# Shaping a nanobody against a DUF4404 family protein

The starting design was a 123-residue nanobody (VHH), modelled against a largely helical surface of its target, a DUF4404 family protein from Methylothermaceae. All structures and outcomes here are model-based predictions, untested by experiment. Residues are numbered sequentially along each chain, not by an antibody scheme.

Target sequence: MSEESKRRLSEGLARLQAELENLEADEATRQRLGDLARRVERQLEAGGEESHDSLLKELEAELLRFEVEHPRLTAILNDIMVALANMGI

Starting nanobody: QVQLVESGGGLVQAGGSLRLSCAASGRTFRYYAMGWFRQAPGKERESVAAITSIRGTTHYADSVKGRFTISRDNSKNTVYLQMNSLKPEDTAVYYCAAGLGATLSSPSEAKYWGQGTQVTVSS

Backbone model:
């Protein structure tokens, strides 16, 4: 198991949380991304019962909304998804 | 840890076509933006084409627009570069690259590189 993947996920989560404070988006979008950040955090701490596939699919859905419009958020979300995929199975 | 291996390079006459392939290892391929760079002797490595991870949005250098097409197949972990109407100035080593974020417009944005495949266009 990868301490490197956990570190990468933790660093990605911190960057996501910081980016959300500056994000130009409506309240519903901010809440969805905030909820995703909390779900990522639970994966770090509890070894979560949530399927990595479910969380990955929702992260992908957000990228469809932002991929070229928010390059920093895109890089952050992609890094989180890579870390989750490397931890998951 | 993504490994990238290019294939499909070779010698072709001007006006001809080649299709490059880049096979990627690992289960995280679909989360990377992918691109092709090239480097001619004595020149700096330059971006040729890129494709984003989720939307598949493409970007091309002006010198290849209308002639080259990048595509990806996530089920095969493969990126392609279709090169049509080739010119002698397209002669270079072509590199597959992977990076995070939306663009691969400079070499510093790439995290992983292939070894390269030679494309030589004769007049």
């Amino acid at each position: 198991m990868s301490e490197e993947s956990k570190r990468r996920l933790s660093e990605g989560l911190a960057r996501l949380q910081a980016e959300l404070e500056n994000l130009e988006a409506d309240e519903a979008t901010r809440q969805r991304l905030g909820d995703l950040a909390r779900r990522v955090e639970r994966q770090l701490e509890a070894g979560g019962e949530e399927s990595h596939d479910s969380l990955l699919k929702e992260l992908e859905a957000e990228l469809l909304r932002f991929e070229v419009e928010h390059p920093r958020l895109t890089a952050i979300l992609n890094d989180i998804m890579v870390a989750l995929a490397n931890m998951g199975i | 840890q993504v490994q990238l291996v290019e294939s499909g390079g070779g010698l072709v006459q001007a006006g001809g076509s080649l299709r490059l392939s880049c096979a990627a290892s690992g289960r995280t391929f679909r989360y990377y933006a992918m691109g092709w760079f090239r480097q001619a002797p004595g020149k700096e490595r330059e971006s040729v084409a890129a494709i984003t991870s989720i939307r598949g949005t493409t970007h091309y250098a002006d010198s290849v627009k209308g002639r080259f097409t990048i595509s990806r197949d996530n089920s095969k972990n493969t990126v392609y570069l279709q090169m049509n109407s080739l010119k002698p100035e397209d002669t270079a080593v072509y590199y597959c690259a992977a990076g995070l974020g939306a663009t691969l417009s400079s070499p510093s944005e790439a995290k992983y590189w292939g070894q390269g495949t030679q494309v030589t266009v004769s007049s």

In the binder's CDR1, T28, Y31 and Y32 gathered around target V82, while R30 formed a salt bridge with target E60. CDR2 residues 52 to 55 all hydrogen-bonded to target E67. From CDR3, L100 lay against target N78 and D79, and K111 sat near the like charge of target R8. This was the first working design; a mutant replaced it only if predicted to bind better.

## Mutant 1

The change was T to R at position 52, where the CDR2 threonine hydrogen-bonded to target E67 and rested against it. The predicted verdict was greatly reduced binding. No reliable pose emerged. Although arginine complements glutamate in charge, it was probably too long for such close quarters.

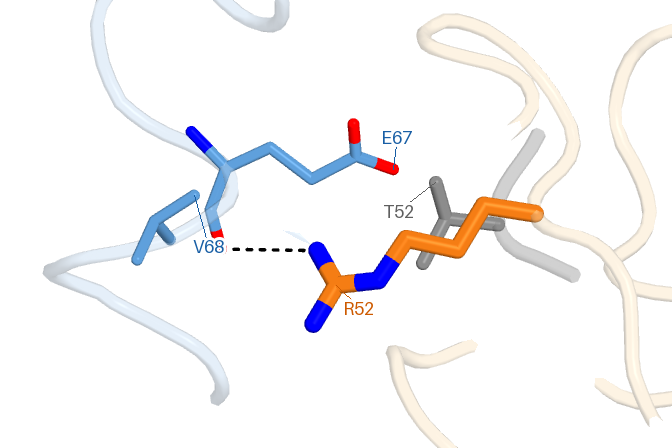
T to R at position 52 near target E67 and V68, with the old side chain gray, the new one orange and target residues blue. Only one of the repeated predictions is pictured each time, with dashes for its possible hydrogen bonds; the text goes by what most predictions agree on, which may be fewer bonds.

## Mutant 2

The same threonine beside target E67 was replaced again, by T to K at position 52. This left the modelled hold on the target much looser than the working design's. The complex again could not be placed with confidence, suggesting that a positive charge could not substitute for a compact hydrogen-bonding side chain.

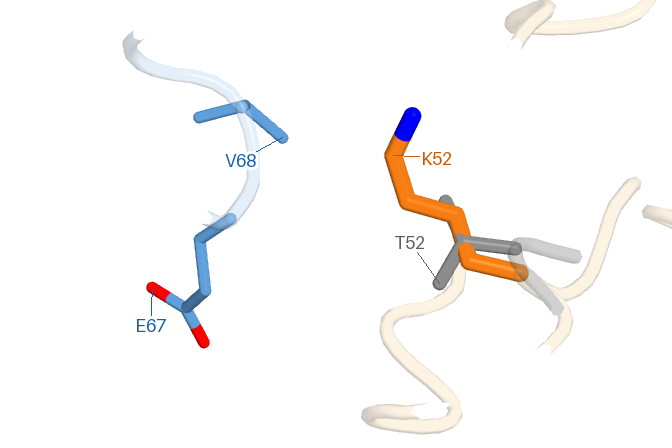
T to K at position 52, with target E67 and V68.

## Mutant 3

Next came I to F at position 54. The isoleucine touched target E60, L63, L64 and E67. The mutant likely ranked alongside the working design, which was retained. The ring reached target M81 but no longer packed against E67, and binder S53 lost a hydrogen bond to E67. Gains and losses may have cancelled.

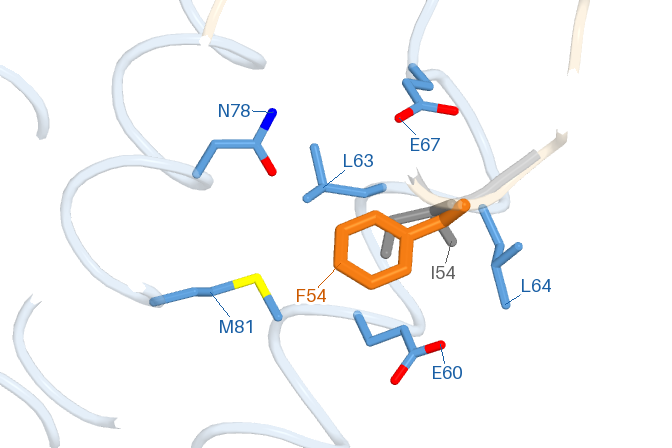
I to F at position 54, among target E60, L63, L64, E67 and M81.

## Mutant 4

Three changes were combined: T to V at position 28, L to M at position 100 and K to L at position 111. The original residues lay, respectively, on target V82, against N78 and D79, and near R8. The binder was predicted to hold the target far less firmly, and had no dependable pose. Any benefit from removing the charge near R8 could not be separated from the other changes.

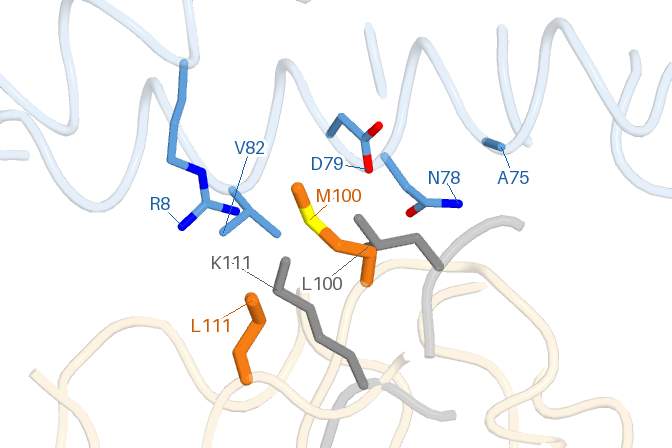
L to M at position 100 and K to L at position 111, with target R8, N78 and D79.

## Mutant 5

S to T at position 53 altered a serine that hydrogen-bonded to target E67 and N78. The mutant was expected to underperform the working design. Threonine kept the bonds to E67 but not N78, while binder R55 lost its packing on E67 and its salt bridge with target E69. The branch close to the backbone may have disturbed the loop.

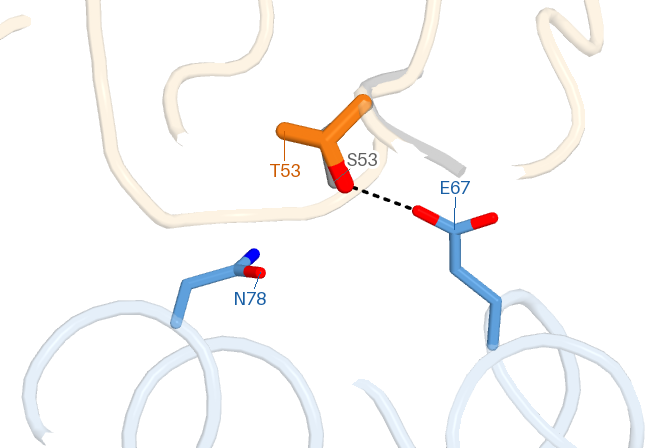
S to T at position 53, with target E67 and N78.

## Mutant 6

The serine bridging target E67 and N78 was next changed by S to N at position 53. The computed verdict was essentially unchanged binding. Asparagine bonded to N78 and kept only the backbone bond to E67. Binder L100 and A102 picked up target A75 and V68, respectively, without a net benefit, so serine stayed.

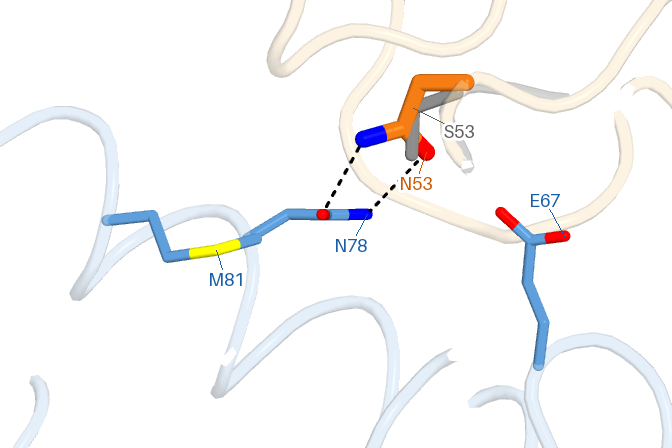
S to N at position 53, with target E67, N78 and M81.

## Mutant 7

I to Q at position 54 replaced the isoleucine lying across target E60, L63, L64 and E67. The predicted hold became tighter, and this mutant became the working design. Glutamine kept those contacts and the backbone bond to E67, while binder A102 settled against target P71 and T74. A flexible side chain with a polar tip may have suited this mixture of leucines and glutamates.

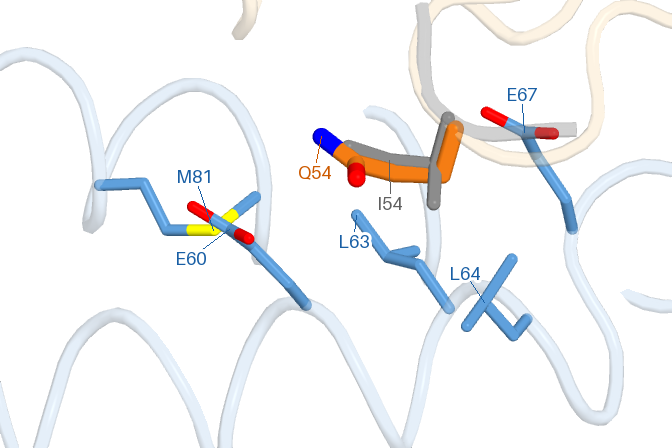
I to Q at position 54, among target E60, L63, L64 and E67.

## Mutant 8

S to A at position 53 removed the hydroxyl from the serine that bonded to target E67 and N78. The mutant likely ranked level with the working design and was not adopted. Only the backbone bond to E67 remained, which suggested that the side-chain bonds contributed little overall.

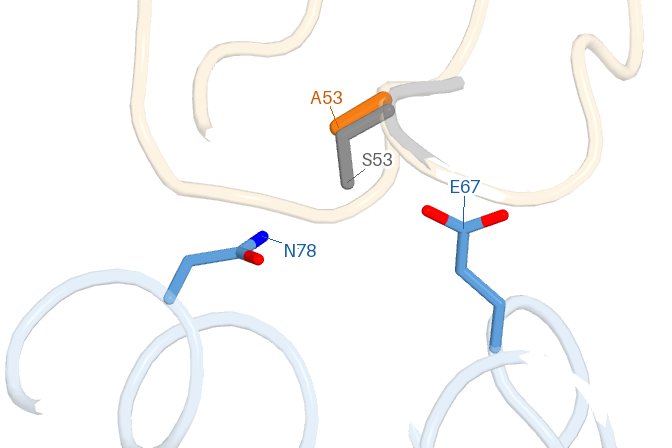
S to A at position 53, with target E67 and N78.

## Mutant 9

This mutant carried Y to F at position 31, Q to R at position 54 and K to R at position 111. Binder Y31 covered target L56, E60, M81 and V82; Q54 spanned target E60, L63, L64 and E67; and K111 lay near target R8. In the model, the binder held the target much less firmly. With no credible pose, the loss could not be traced to any one change.

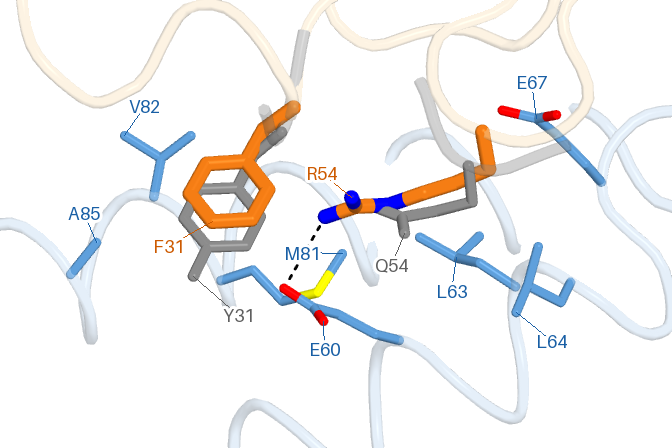
Y to F at position 31 and Q to R at position 54, with target E60, L64, E67, M81 and V82.

## Mutant 10

S to A at position 53 was combined with G to A at position 101 and S to T at position 105. Binder S53 bonded to target E67 and N78, G101 only grazed target A75 and N78, and S105 had no consistent contact. The mutant was predicted to outbind the working design by a wide margin and replaced it.

The contacts did not explain the gain. A53 kept just its backbone bond, A101 and T105 added no contacts, and binder R55 lost its links to target R65 and F66. Since A53 alone had been neutral, the CDR3 changes probably contributed, perhaps because alanine restricts a loop more than glycine does. Neither was tested alone.

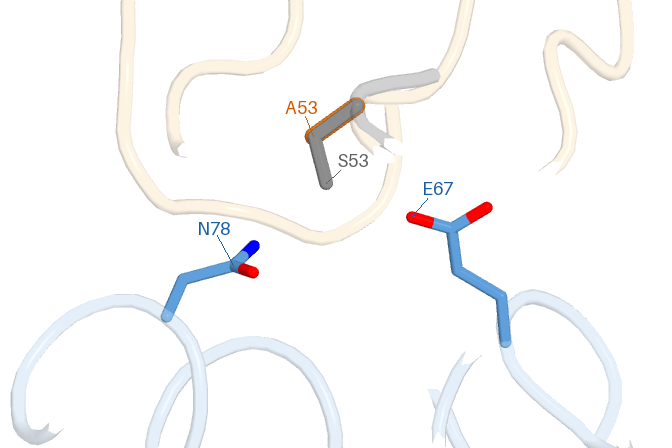
S to A at position 53, shown with target E67 and N78.

## Mutant 11

A to L at position 102 enlarged the CDR3 residue resting on target P71 and T74. The predicted verdict was sharply reduced binding. Leucine kept both contacts and reached target E67, and binder R55 regained its bond to the backbone of target R65. However, binder T52 no longer packed against E67, suggesting that leucine had crowded CDR2.

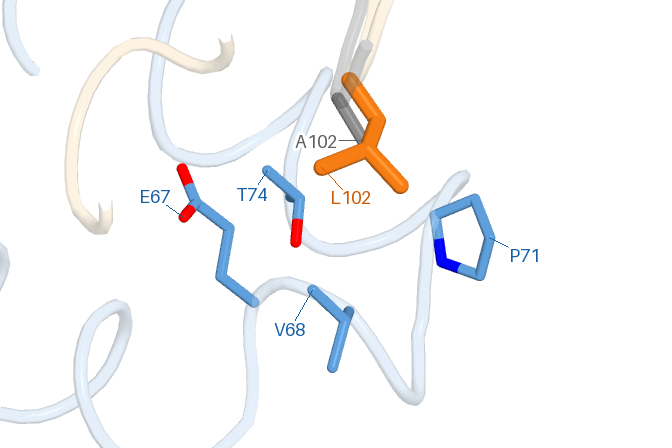
A to L at position 102, with target E67, V68, P71 and T74.

## Mutant 12

The change was L to H at position 100. The leucine lay against target N78 and D79 and now also made a backbone hydrogen bond to N78. Histidine left the computed hold far looser. It kept that bond, added another to D79 and touched target V82, but gave up the packing on N78. The new polar contact apparently could not replace leucine's fit.

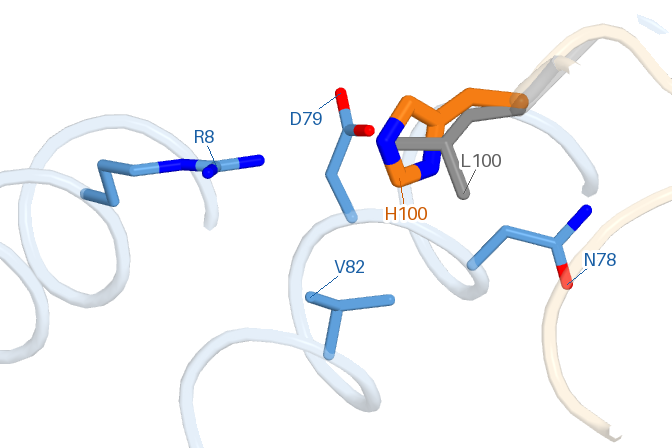
L to H at position 100, with target N78, D79 and V82.

## Mutant 13

The same leucine on target N78 and D79 underwent L to P at position 100. The mutant likely ranked below the working design, though by less than the histidine mutant. The backbone bond and the D79 contact survived, but packing on N78 was again lost, pointing to that contact as a probable reason for leucine's advantage.

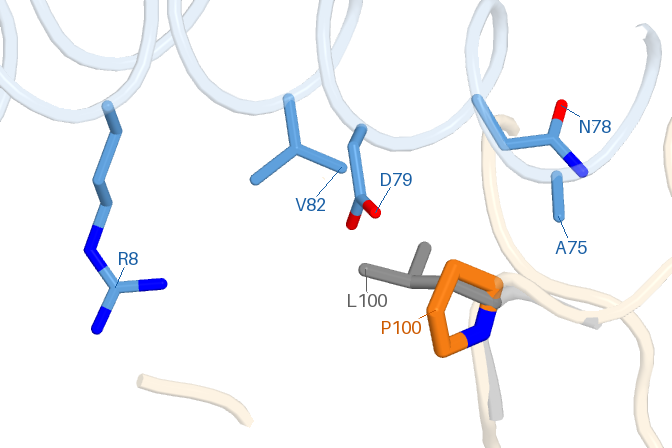
L to P at position 100, with target A75, N78 and D79.

## Mutant 14

Here A to S at position 53 and A to G at position 101 accompanied Q to L at position 54. Binder A53 and Q54 made backbone bonds to target E67, Q54 also touched target E60 and L63, and A101 skimmed target A75 and N78. The binder was expected to hold the target far less firmly.

Serine regained a bond to E67 and leucine reached target L64. Elsewhere, binder R55 lost its salt bridge with target E69, T57 left target V68, and A102 left target T74. Both loops may have shifted, but no single change could be blamed.

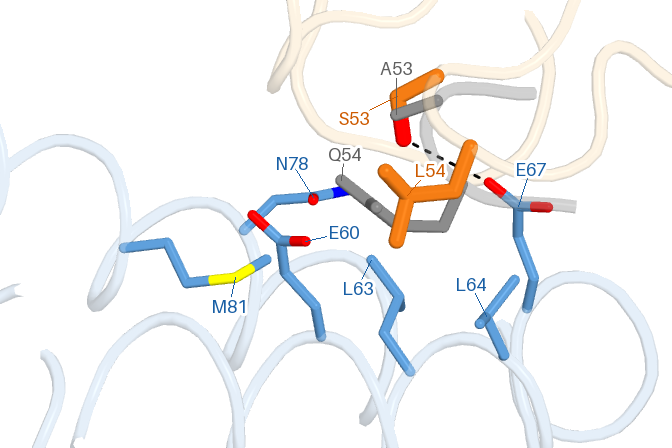
Q to L at position 54 and A to S at position 53, with target E60, L63, L64, E67 and N78.

## Mutant 15

A to L at position 101 replaced the alanine that lightly brushed target A75 and N78. The mutant was predicted to fall far short of the working design, and no trustworthy pose was found. Slight contact evidently need not mean spare room: leucine was probably too bulky here.

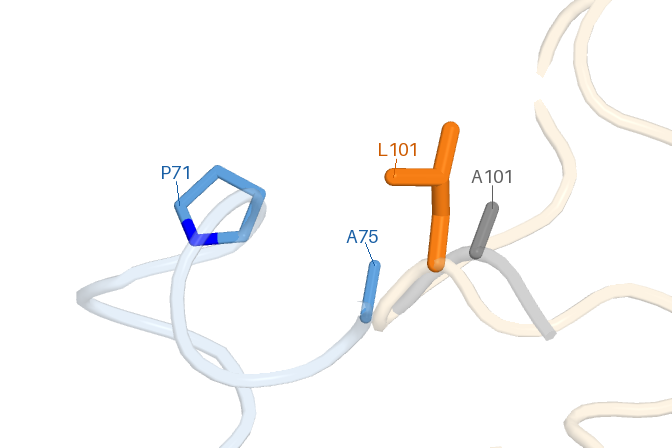
A to L at position 101, with target P71 and A75.

## Mutant 16

The changes were R to S at position 27, Y to E at position 32 and Q to R at position 54. The old residues touched, in turn, target I89, V82, and the E60 and L63 patch. The computed verdict was much reduced binding, with no convincing pose. A charge beside hydrophobic V82 could have been costly, as could arginine at 54, but neither was isolated.

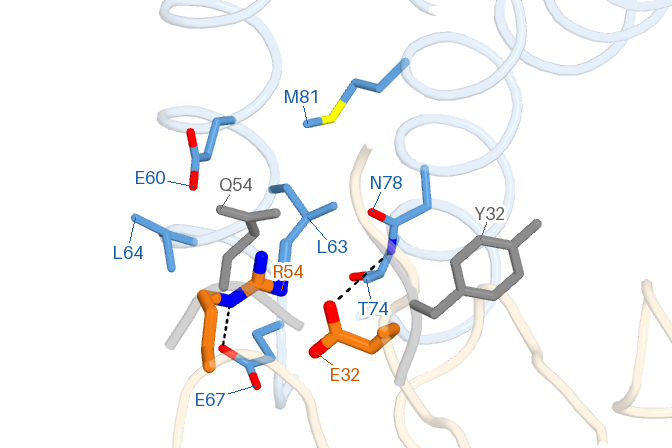
Q to R at position 54 and Y to E at position 32, with target E60, L63, E67, N78 and M81.

## Mutant 17

This mutant combined Y to L at position 31, G to D at position 56 and A to P at position 102. Binder Y31 covered target L56, E60, M81 and V82 and now hydrogen-bonded to E60. Binder G56 grazed target E67, and A102 rested on target P71 and T74. The predicted hold was far looser, and the pose was unresolved. Losing the ring, placing an acid near E67 or constraining CDR3 could each have contributed.

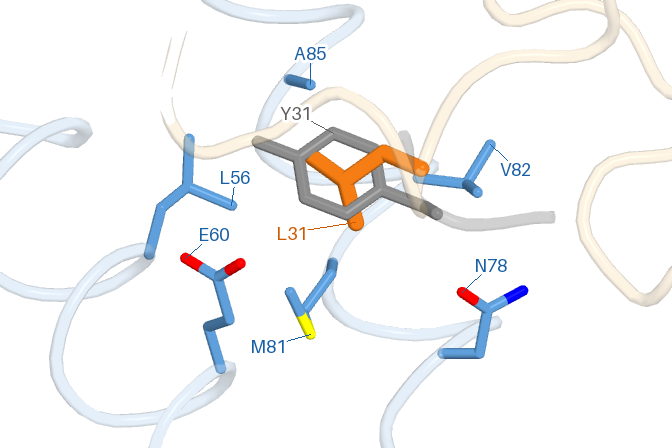
Y to L at position 31, with target L56, E60, M81 and V82.

## Mutant 18

Q to F at position 54 replaced the glutamine lying on target E60 and L63. The mutant likely ranked far below the working design. The ring additionally reached target L64, E67 and M81, but binder Y31 lost both its hydrogen bond and its packing with E60. Phenylalanine had matched isoleucine in an earlier background; here it seemed to disrupt an arrangement that glutamine allowed.

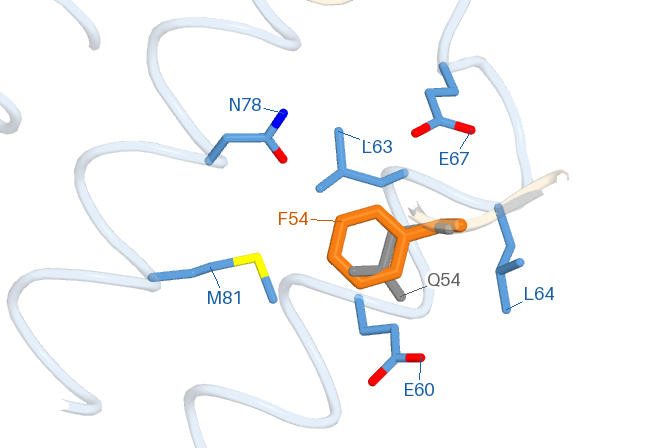
Q to F at position 54, among target E60, L63, L64, E67 and M81.

## Mutant 19

Y to W at position 32 was joined by T to N at position 52 and Q to H at position 54. The old residues contacted, in turn, target V82, E67, and the E60 and L63 patch. The binder was predicted to hold the target much less firmly, and no pose could be assigned with confidence. Altered shapes in both CDR1 and CDR2 may have spoiled the fit, but their separate effects were unknown.

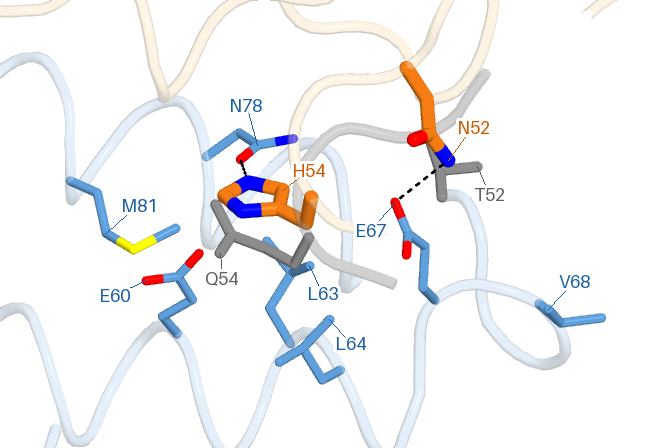
Q to H at position 54 and T to N at position 52, with target E60, L63, L64, E67 and V68.

## The final design and what the target favors

The best design was mutant 10, carrying S to A at position 53, I to Q at position 54, G to A at position 101 and S to T at position 105. It was predicted to bind far better than the starting design, with moderate confidence in the modelled interface.

Final nanobody: QVQLVESGGGLVQAGGSLRLSCAASGRTFRYYAMGWFRQAPGKERESVAAITAQRGTTHYADSVKGRFTISRDNSKNTVYLQMNSLKPEDTAVYYCAAGLAATLTSPSEAKYWGQGTQVTVSS

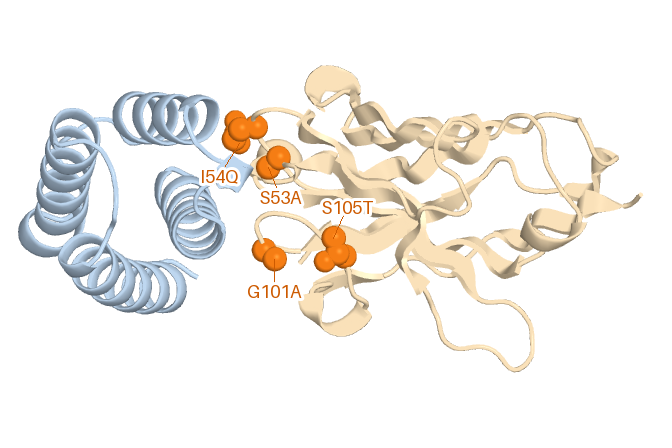
The whole final complex, with the target pale blue, the binder pale orange and the side chains that differ from the start as orange spheres.

The predictions favored a CDR2 fitted closely around target E67, with compact T52 and backbone hydrogen bonds from binder positions 53 to 55. Position 53 tolerated serine, alanine or asparagine better than branched threonine. Position 54 did best with flexible, polar glutamine, while binder R55 paired with target E69.

In CDR1, binder Y31 spanned target L56, E60, M81 and V82, supported by T28 and Y32 on V82 and R30 opposite E60. None of these was varied alone, so their individual requirements remained uncertain. In CDR3, the predictions favored leucine at 100 against target N78 and D79, and small residues at 101 and 102. Binder T105 came with the largest gain, although its own role was unclear.

The changes to avoid, by these predictions, were long positive side chains at 52, phenylalanine in place of Q54, histidine or proline at 100, and leucine-sized bulk at 101 or 102. Extra contacts tended not to help when they came at the expense of existing ones.